Fitting a nanobody to the helical face of a RelE/ParE family toxin

A protein surface that mixes charged and greasy side chains poses a double problem. A binder must cover the nonpolar patches while finding partners for the polar groups that it takes out of water. The surface here was a largely helical face of a type II toxin-antitoxin system RelE/ParE family toxin from an unclassified Bacteroidota bacterium, and the binder was a nanobody. All structures and binding changes were predicted by a computer model, and none was measured experimentally.

Target sequence: MVNSRIVKVKRQFDEQGREIVAYIRQKSEQNSQKFIYEVDKVTDQIKQTPKAFPQELNLPSKYNWYRFAIVMKSWKIVFKVTDKYLVFLSIVYAGRHPREVVKLRTSDYS

Starting nanobody: QVQLQESGGGLVQPGGSLRLSCAASGRTSGIHAMSWFRQAPGKEREFVATAAKTFPLTFYADSVQGRFTVSRDNAKNTVYLQMNSLKPEDTAVYYCAIFDDPDDDGEPKYWGQGTQVTVSS

A model of the two together, with the target as the first chain:
């Protein structure tokens, strides 16, 4: 097995996840719990095989660093994968305007 | 099949503390987020807290935020609920719950039998 990557989670990712949970909980506590489960499951899949996920076309890079996963058809996790790092950058509504996604490159730190 | 066993409930005075545990056994390889719910007499079951498996994502009901802390030990398939500054309103049967696979209803698939927490002077 190839060496495991160092996993980093941006503060923005955590904050966005909590905001989505709060939003969903206003309408359905059960659906907010389902969301938490599905995010946990998808992020686990990303950790195992990050390069199996599609490239984020709004963040083109020479080495296909930026990729995404869809959760429950509505939410999009954007992450960065290199040889050494796996970085969870954001989780937002999948219908976000492309301009909002492009901003992730400029906030990609730590 | 997954079995959940809660423990740690009891009688405590207001302002006191308790620590609940929930151990999962059986087919545990697919377990992700583990959650706590509670049900007070005459009320519907309500969400309390959830701990994700993959990284330290925790979520709390507004009524317990800042007083309760959920944590887990993935090696033991066990989730904990540290309850501080307990109030009479926290009196309830506390349940551990797990989602096993996608469920259109949004309901947990496995529930423990519950452990009673009573806060009274």
């Amino acid at each position: 097995m190839v060496n495991s990557r160092i996993v980093k989670v941006k503060r923005q990712f955590d904050e966005q996840g909590r905001e989505i949970v709060a939003y969903i909980r206003q309408k359905s506590e059960q659906n907010s719990q389902k969301f938490i489960y599905e995010v946990d499951k998808v992020t686990d899949q990303i950790k195992q095989t990050p390069k199996a996920f599609p490239q984020e076309l709004n963040l083109p890079s020479k080495y296909n660093w930026y990729r995404f996963a869809i959760v429950m058809k509505s939410w999009k996790i954007v992450f960065k994968v290199t040889d050494k790092y796996l970085v969870f950058l954001s989780i937002v509504y999948a219908g976000r305007h492309p301009r909002e996604v492009v901003k992730l490159r400029t906030s990609d730190y730590s | 099949q997954v079995q959940l066993q809660e423990s740690g409930g009891g009688l405590v005075q207001p302002g006191g503390s308790l620590r609940l545990s929930c151990a999962a056994s059986g087919r545990t390889s697919g377990i992700h987020a583990m959650s706590w719910f509670r049900q007070a007499p005459g009320k519907e079951r309500e969400f309390v807290a959830t701990a994700a498996k993959t990284f330290p994502l925790t979520f709390y009901a507004d009524s317990v935020q800042g007083r309760f802390t959920v944590s887990r030990d993935n090696a033991k398939n066990t989730v904990y609920l540290q309850m501080n500054s307990l109030k009479p309103e926290d009196t309830a049967v506390y349940y551990c719950a797990i989602f096993d696979d996608p469920d259109d209803d949004g309901e947990p698939k496995y529930w423990g039998q519950g452990t009673q927490v009573t806060v009274s002077s």

Positions are numbered sequentially along each chain, not by an antibody scheme. In the starting model, CDR1 and CDR2 met around the target's D40, CDR2 extended over its F13 and V21, and CDR3 and the framework lay against its Q33. Each variant was made from the best design so far, the baseline, and compared with it.

The first variant, F to Y at position 99 in CDR3, left predicted affinity about the same. Both rings rested against the target's Q33 and Y37, and the added hydroxyl found no hydrogen-bond partner there. The baseline was kept.

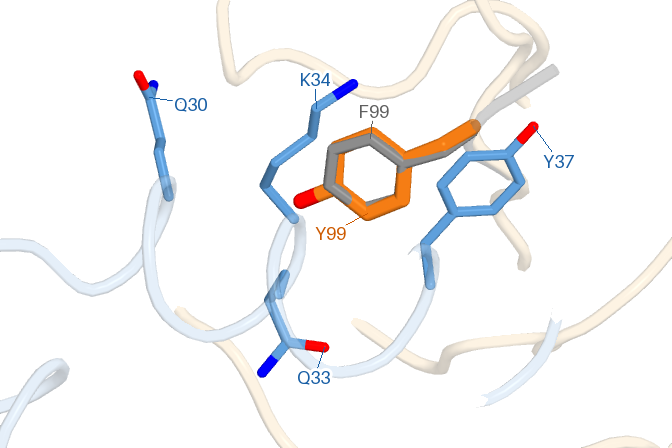
F to Y at position 99 beside target Q33 and Y37, with the old side chain gray, the new one orange and target residues blue, as in all close-ups. Throughout, dashed lines are the polar contacts of just the one model drawn; some don't hold up in repeat predictions, and the text doesn't count them.

Changing H to K at position 32 in CDR1 was predicted to weaken binding. The histidine had lain among the target's Y37, D40, K41 and D44, hydrogen-bonding to D44. Lysine might seem suited to those aspartates, but the variant could not be placed reliably on the target, so no contacts could explain the result.

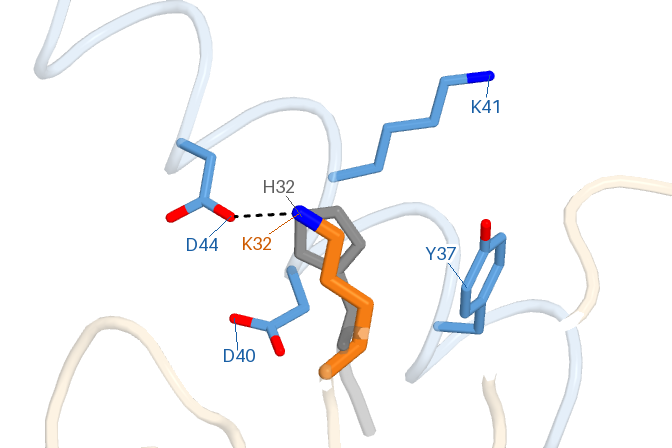
H to K at position 32, with target Y37, D40, K41 and D44.

With F to L at position 99, predicted affinity rose. Leucine kept the contact with the target's Q33 and gave up Y37, which the binder's A33 and D100 now touched. The binder's H32 also switched its hydrogen bond from D44 to D40. A smaller side chain than either ring may have let the neighboring loops settle more closely. This variant became the baseline.

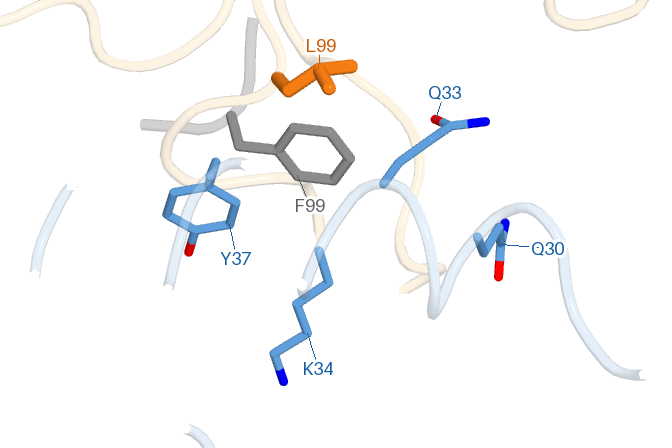
F to L at position 99, near target Q33 and Y37.

The substitution of A to T at position 52 in CDR2 was strongly favored by the calculation and was carried forward. Threonine lay against the target's D40, as alanine had. Farther along the loop, F55 gained contact with the target's V7 and L57 with its F13, while T54 lost some contacts. The branched side chain perhaps steered the loop toward the nonpolar patch, although these shifts only partly explain so large a gain.

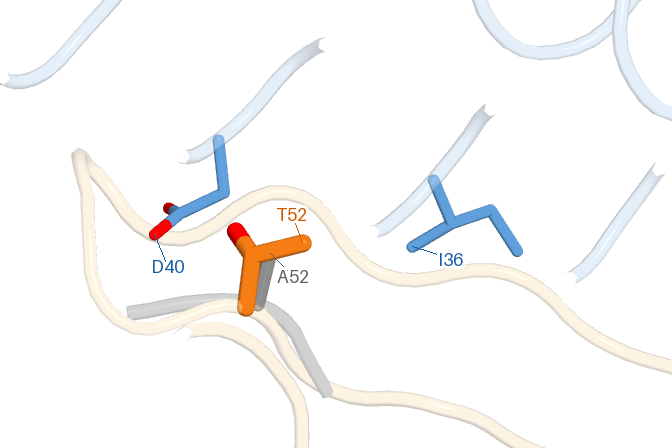
A to T at position 52, with target I36 and D40.

Replacing T with D at position 54 made no clear difference to the ranking. Threonine's side chain had hydrogen-bonded to the target's D40. Aspartate formed a salt bridge with K47 but sat close to the like charges of D40 and D44, and the binder's F55 moved off the target's V7, V9 and F88. Gains and losses plausibly canceled, and threonine stayed.

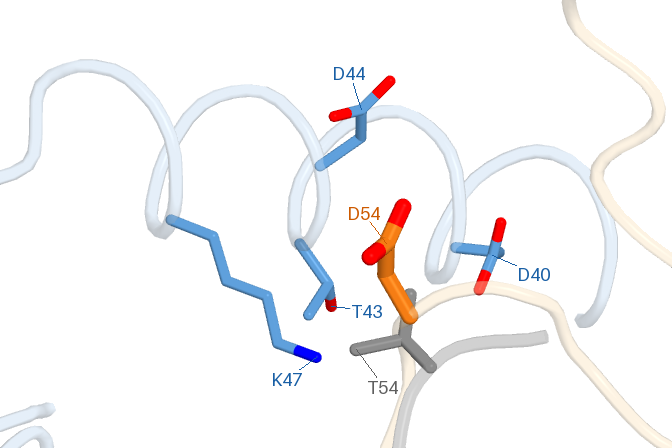
T to D at position 54, among target D40, T43, D44 and K47.

The variant with D to E at position 104 in CDR3 also ranked level with the baseline and was set aside. Neither acid had a lasting contact with the target, and a new backbone hydrogen bond from the binder's D105 to the target's Q30 brought no evident benefit.

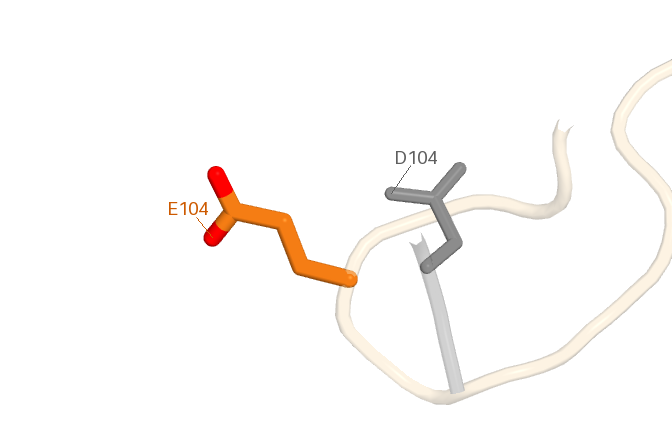
D to E at position 104, with the old binder laid onto the new pose and no target residue close enough to draw.

The next variant combined H to Y at position 32, T to S at position 54 and F to I at position 55, and it was predicted to bind better. Tyrosine kept histidine's contacts with the target's Y37, D40 and K41, and hydrogen-bonded to D44 in place of D40. Serine lost threonine's side-chain bond to D40 but bonded to T43 and the backbone of D44, while its own backbone engaged D40 and K47. Isoleucine kept phenylalanine's contacts with V9, T43 and F88, trading V7 for F13. The binder's A33 regained a backbone bond to D40, and its K53 lost a salt bridge to D44. No single substitution could be credited, and all three entered the baseline.

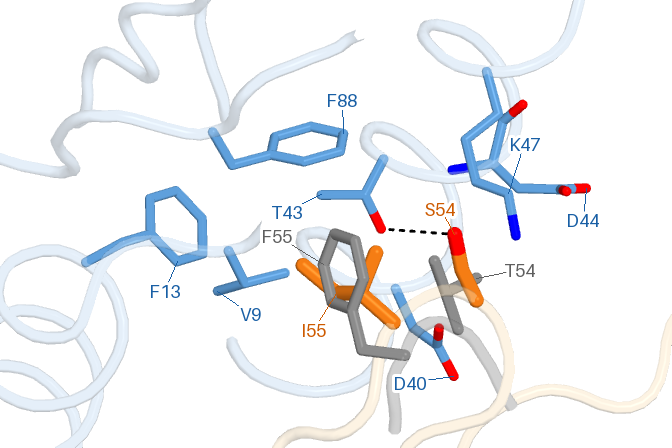
T to S at position 54 and F to I at position 55, with target V9, F13, D40, T43, D44, K47 and F88.

Predicted affinity fell sharply with Y to K at position 32. Lysine made a salt bridge with the target's D44, but lost tyrosine's snug contact with K41 and D44, and the binder's S35 no longer hydrogen-bonded to the target's Q33. Lysine had now fared worse than both histidine and tyrosine, suggesting that a flat ring with a polar edge suited this site better than a flexible positive charge.

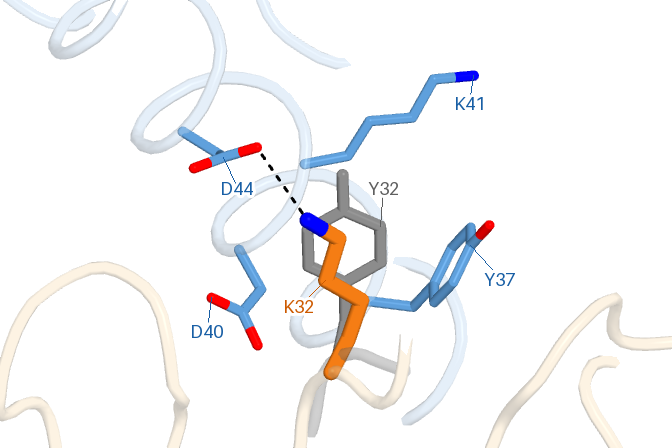
Y to K at position 32, with target Y37, D40, K41 and D44.

Changing F to G at position 59 in CDR2 was expected to reduce affinity greatly. The ring had covered the target's R18, V21 and I36, and glycine kept none of these contacts. The loss of nonpolar burial was the likely cause, perhaps compounded by a looser backbone.

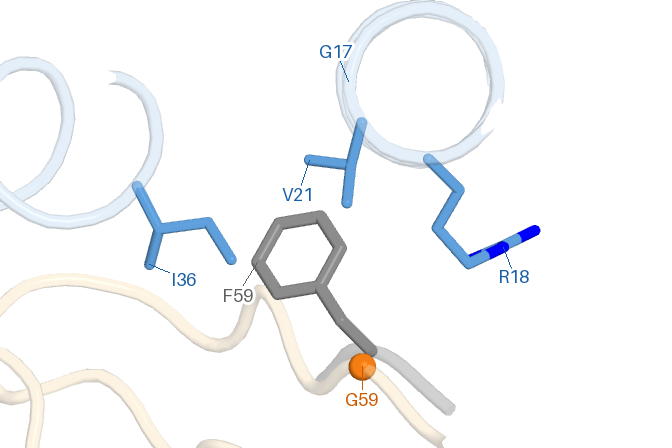
F to G at position 59, opposite target R18, V21 and I36.

A variant carrying L to G at position 57, T to K at position 58 and F to L at position 59 ranked far worse. Position 57 lost the target's F13, and position 58 lost its backbone hydrogen bond to R18. Leucine at 59 still reached R18, V21 and I36. Retaining those contacts was not enough, though the blame could not be divided among the three changes.

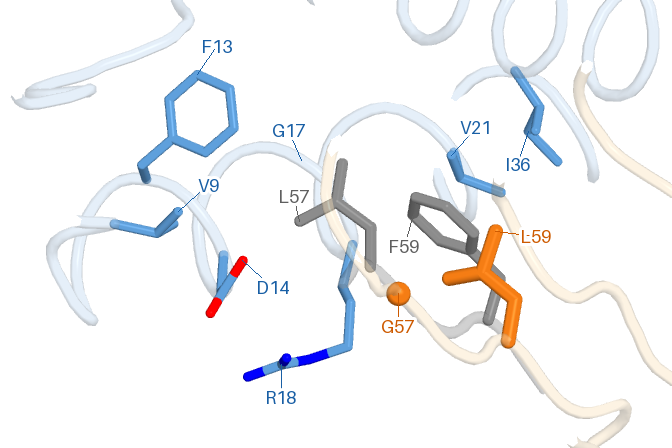
L to G at position 57 and F to L at position 59, with target F13, R18, V21 and I36.

Predicted binding was essentially unchanged by D to Q at position 100 in CDR3. Aspartate had only grazed the target's Y37, and glutamine made no persistent contact, so the charge seemed to matter little. The baseline stood.

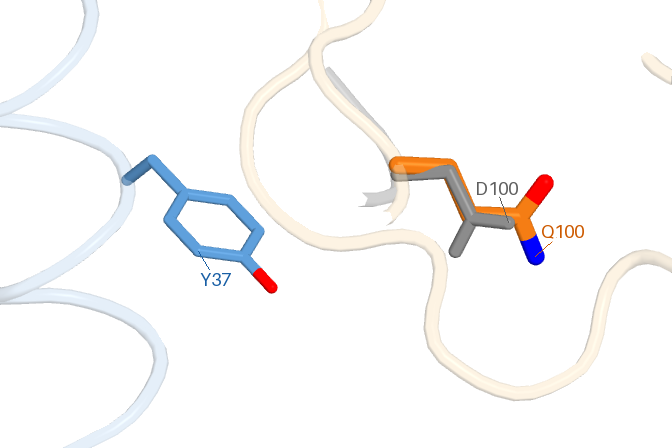
D to Q at position 100, near target Y37.

Together, T to H at position 52, F to K at position 59 and D to W at position 100 were strongly disfavored by the calculation. No dependable model of the complex emerged. Histidine may have crowded the target's D40, or lysine may have suited the surface around V21 and I36 poorly, but neither idea was tested alone.

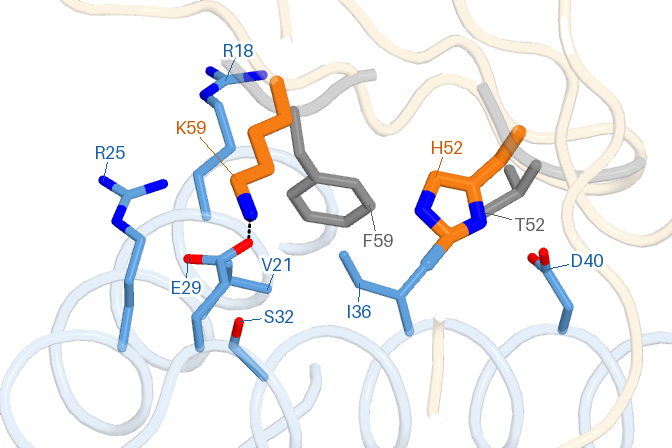
T to H at position 52 and F to K at position 59, with target R18, V21, I36 and D40.

The combination of L to Y at position 57, F to K at position 59 and D to L at position 100 was likewise predicted to bind far worse, again with its placement unresolved. The lysine shared by these two variants was a reasonable suspect, since it would put a positive charge beside the target's R18 where a ring had been. The accompanying substitutions could also have contributed.

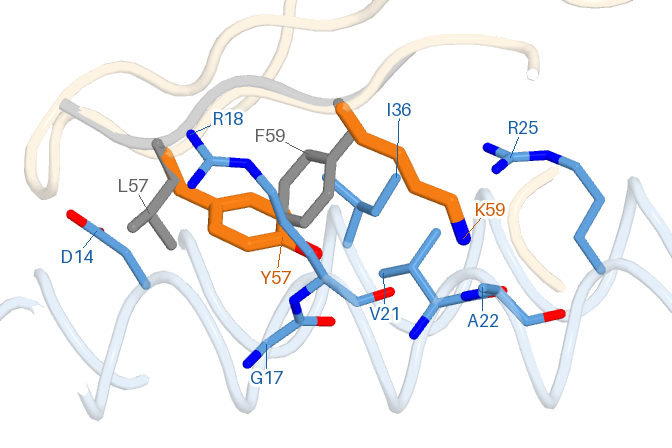
L to Y at position 57 and F to K at position 59, with the variant laid onto the earlier design's pose near target D14, R18, V21 and I36.

With T to S at position 58, the ranking held steady and threonine was retained. The backbone hydrogen bond to the target's R18 faded to a glancing contact, which suggested that this bond contributed little.

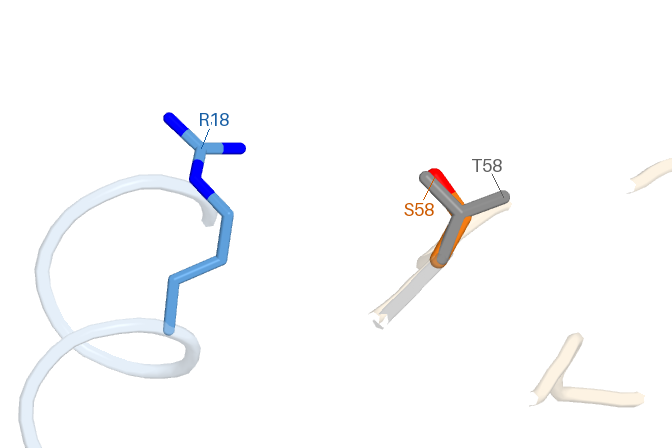
T to S at position 58, beside target R18.

The substitution of S to L at position 54 caused a large drop in predicted affinity. Serine's hydrogen bonds to the target's D40, T43, D44 and K47 disappeared, leaving leucine merely resting against D44. Threonine, aspartate and serine had all been accommodated here, so the site appeared to need a compact polar residue.

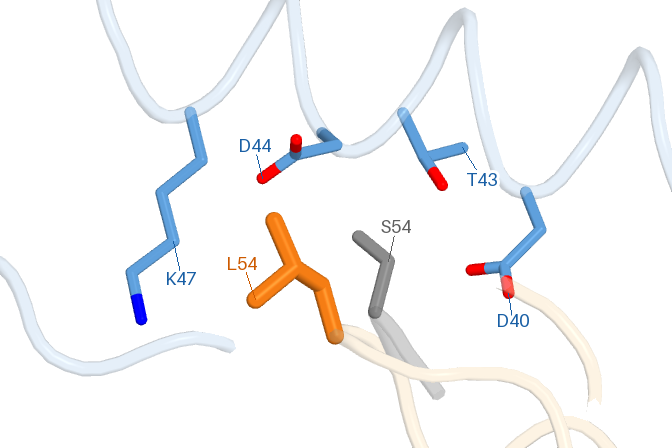
S to L at position 54, among target D40, T43, D44 and K47.

Changing T to Q at position 58 neither raised nor lowered predicted affinity appreciably, and it was not adopted. Like serine, glutamine only brushed the target's R18, consistent with a position tolerant of neutral polar side chains.

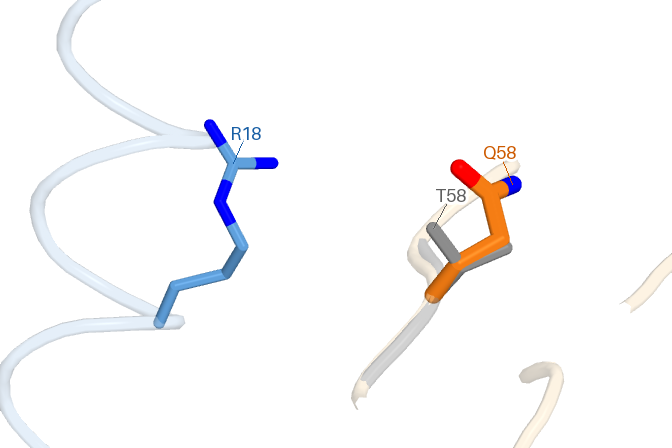
T to Q at position 58, beside target R18.

A variant with Y to D at position 32, D to Q at position 103 and E to T at position 107 ranked worse. Aspartate at 32 kept contact with the target's Y37, but lost the hydrogen bond to D44 and sat near the like charge of D40. The two CDR3 positions had been marginal, just skimming the target's K34 and Q30. Position 32 was therefore the likeliest cause, though it was not isolated.

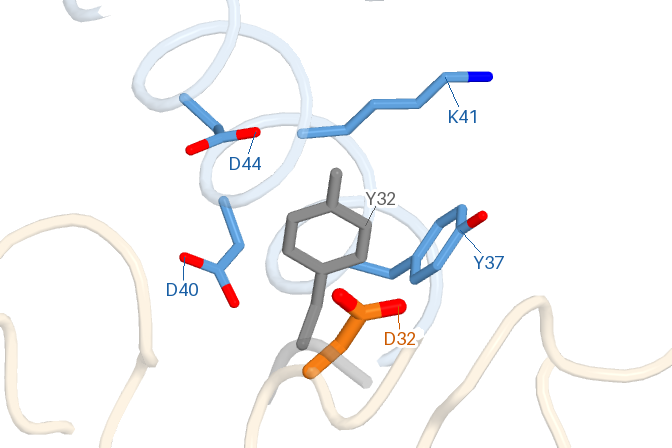
Y to D at position 32, with target Y37, D40, K41 and D44.

The calculation heavily disfavored A to Y at position 33 in CDR1. Tyrosine preserved alanine's backbone bond to the target's D40, added a hydrogen bond to Q33 and lay against I36 and Y37. However, the binder's Y32 lost its bond to D44. The bulky ring may have displaced its neighbor, and its added contacts did not compensate.

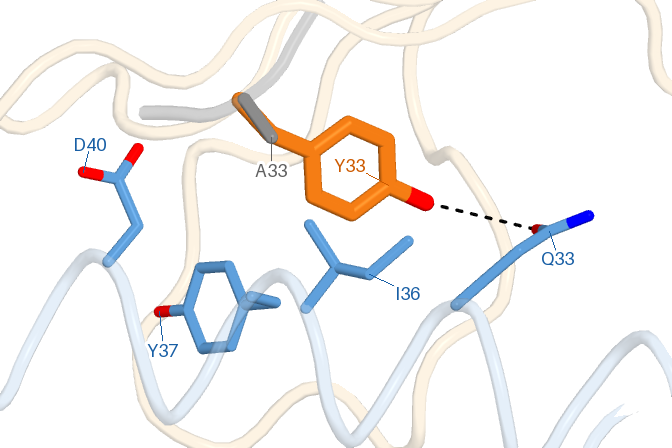
A to Y at position 33, with target Q33, I36, Y37 and D40.

The best design overall thus carried H to Y at position 32, A to T at 52, T to S at 54, F to I at 55 and F to L at 99. It was predicted to bind far better than the starting nanobody, with a confidently modeled interface.

Final nanobody: QVQLQESGGGLVQPGGSLRLSCAASGRTSGIYAMSWFRQAPGKEREFVATATKSIPLTFYADSVQGRFTVSRDNAKNTVYLQMNSLKPEDTAVYYCAILDDPDDDGEPKYWGQGTQVTVSS

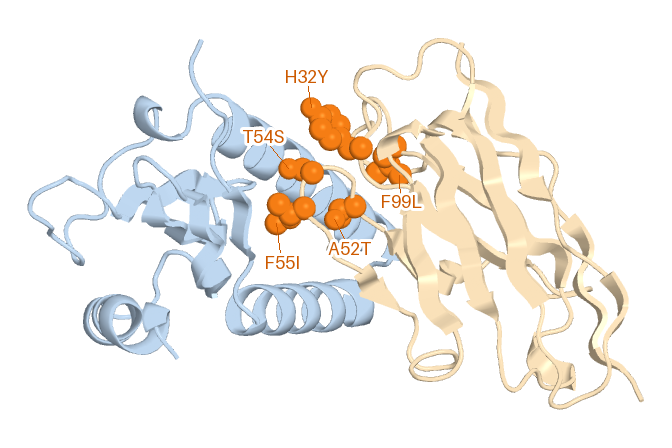
The final complex, with the target pale blue, the binder pale orange and the side chains that differ from the start as orange spheres.

Taken together, the predictions favored a binder that met the target's D40, T43, D44 and K47 with backbone hydrogen bonds and compact polar side chains, threonine at binder position 52 and serine at 54. Beside these they favored a polar ring at 32, spanning the target's Y37 to D44, and a small alanine at 33. The best design covered the target's V9, F13 and F88 with aliphatic residues at 55 and 57, and its R18, V21 and I36 with phenylalanine at 59. Leucine was preferred to a ring at 99, while positions 58, 100 and 104 tolerated the polar replacements tried singly. The changes to avoid were lysine and probably aspartate at 32, bulk at 33, a large nonpolar residue at 54, and stripping the hydrophobic side chain from 59.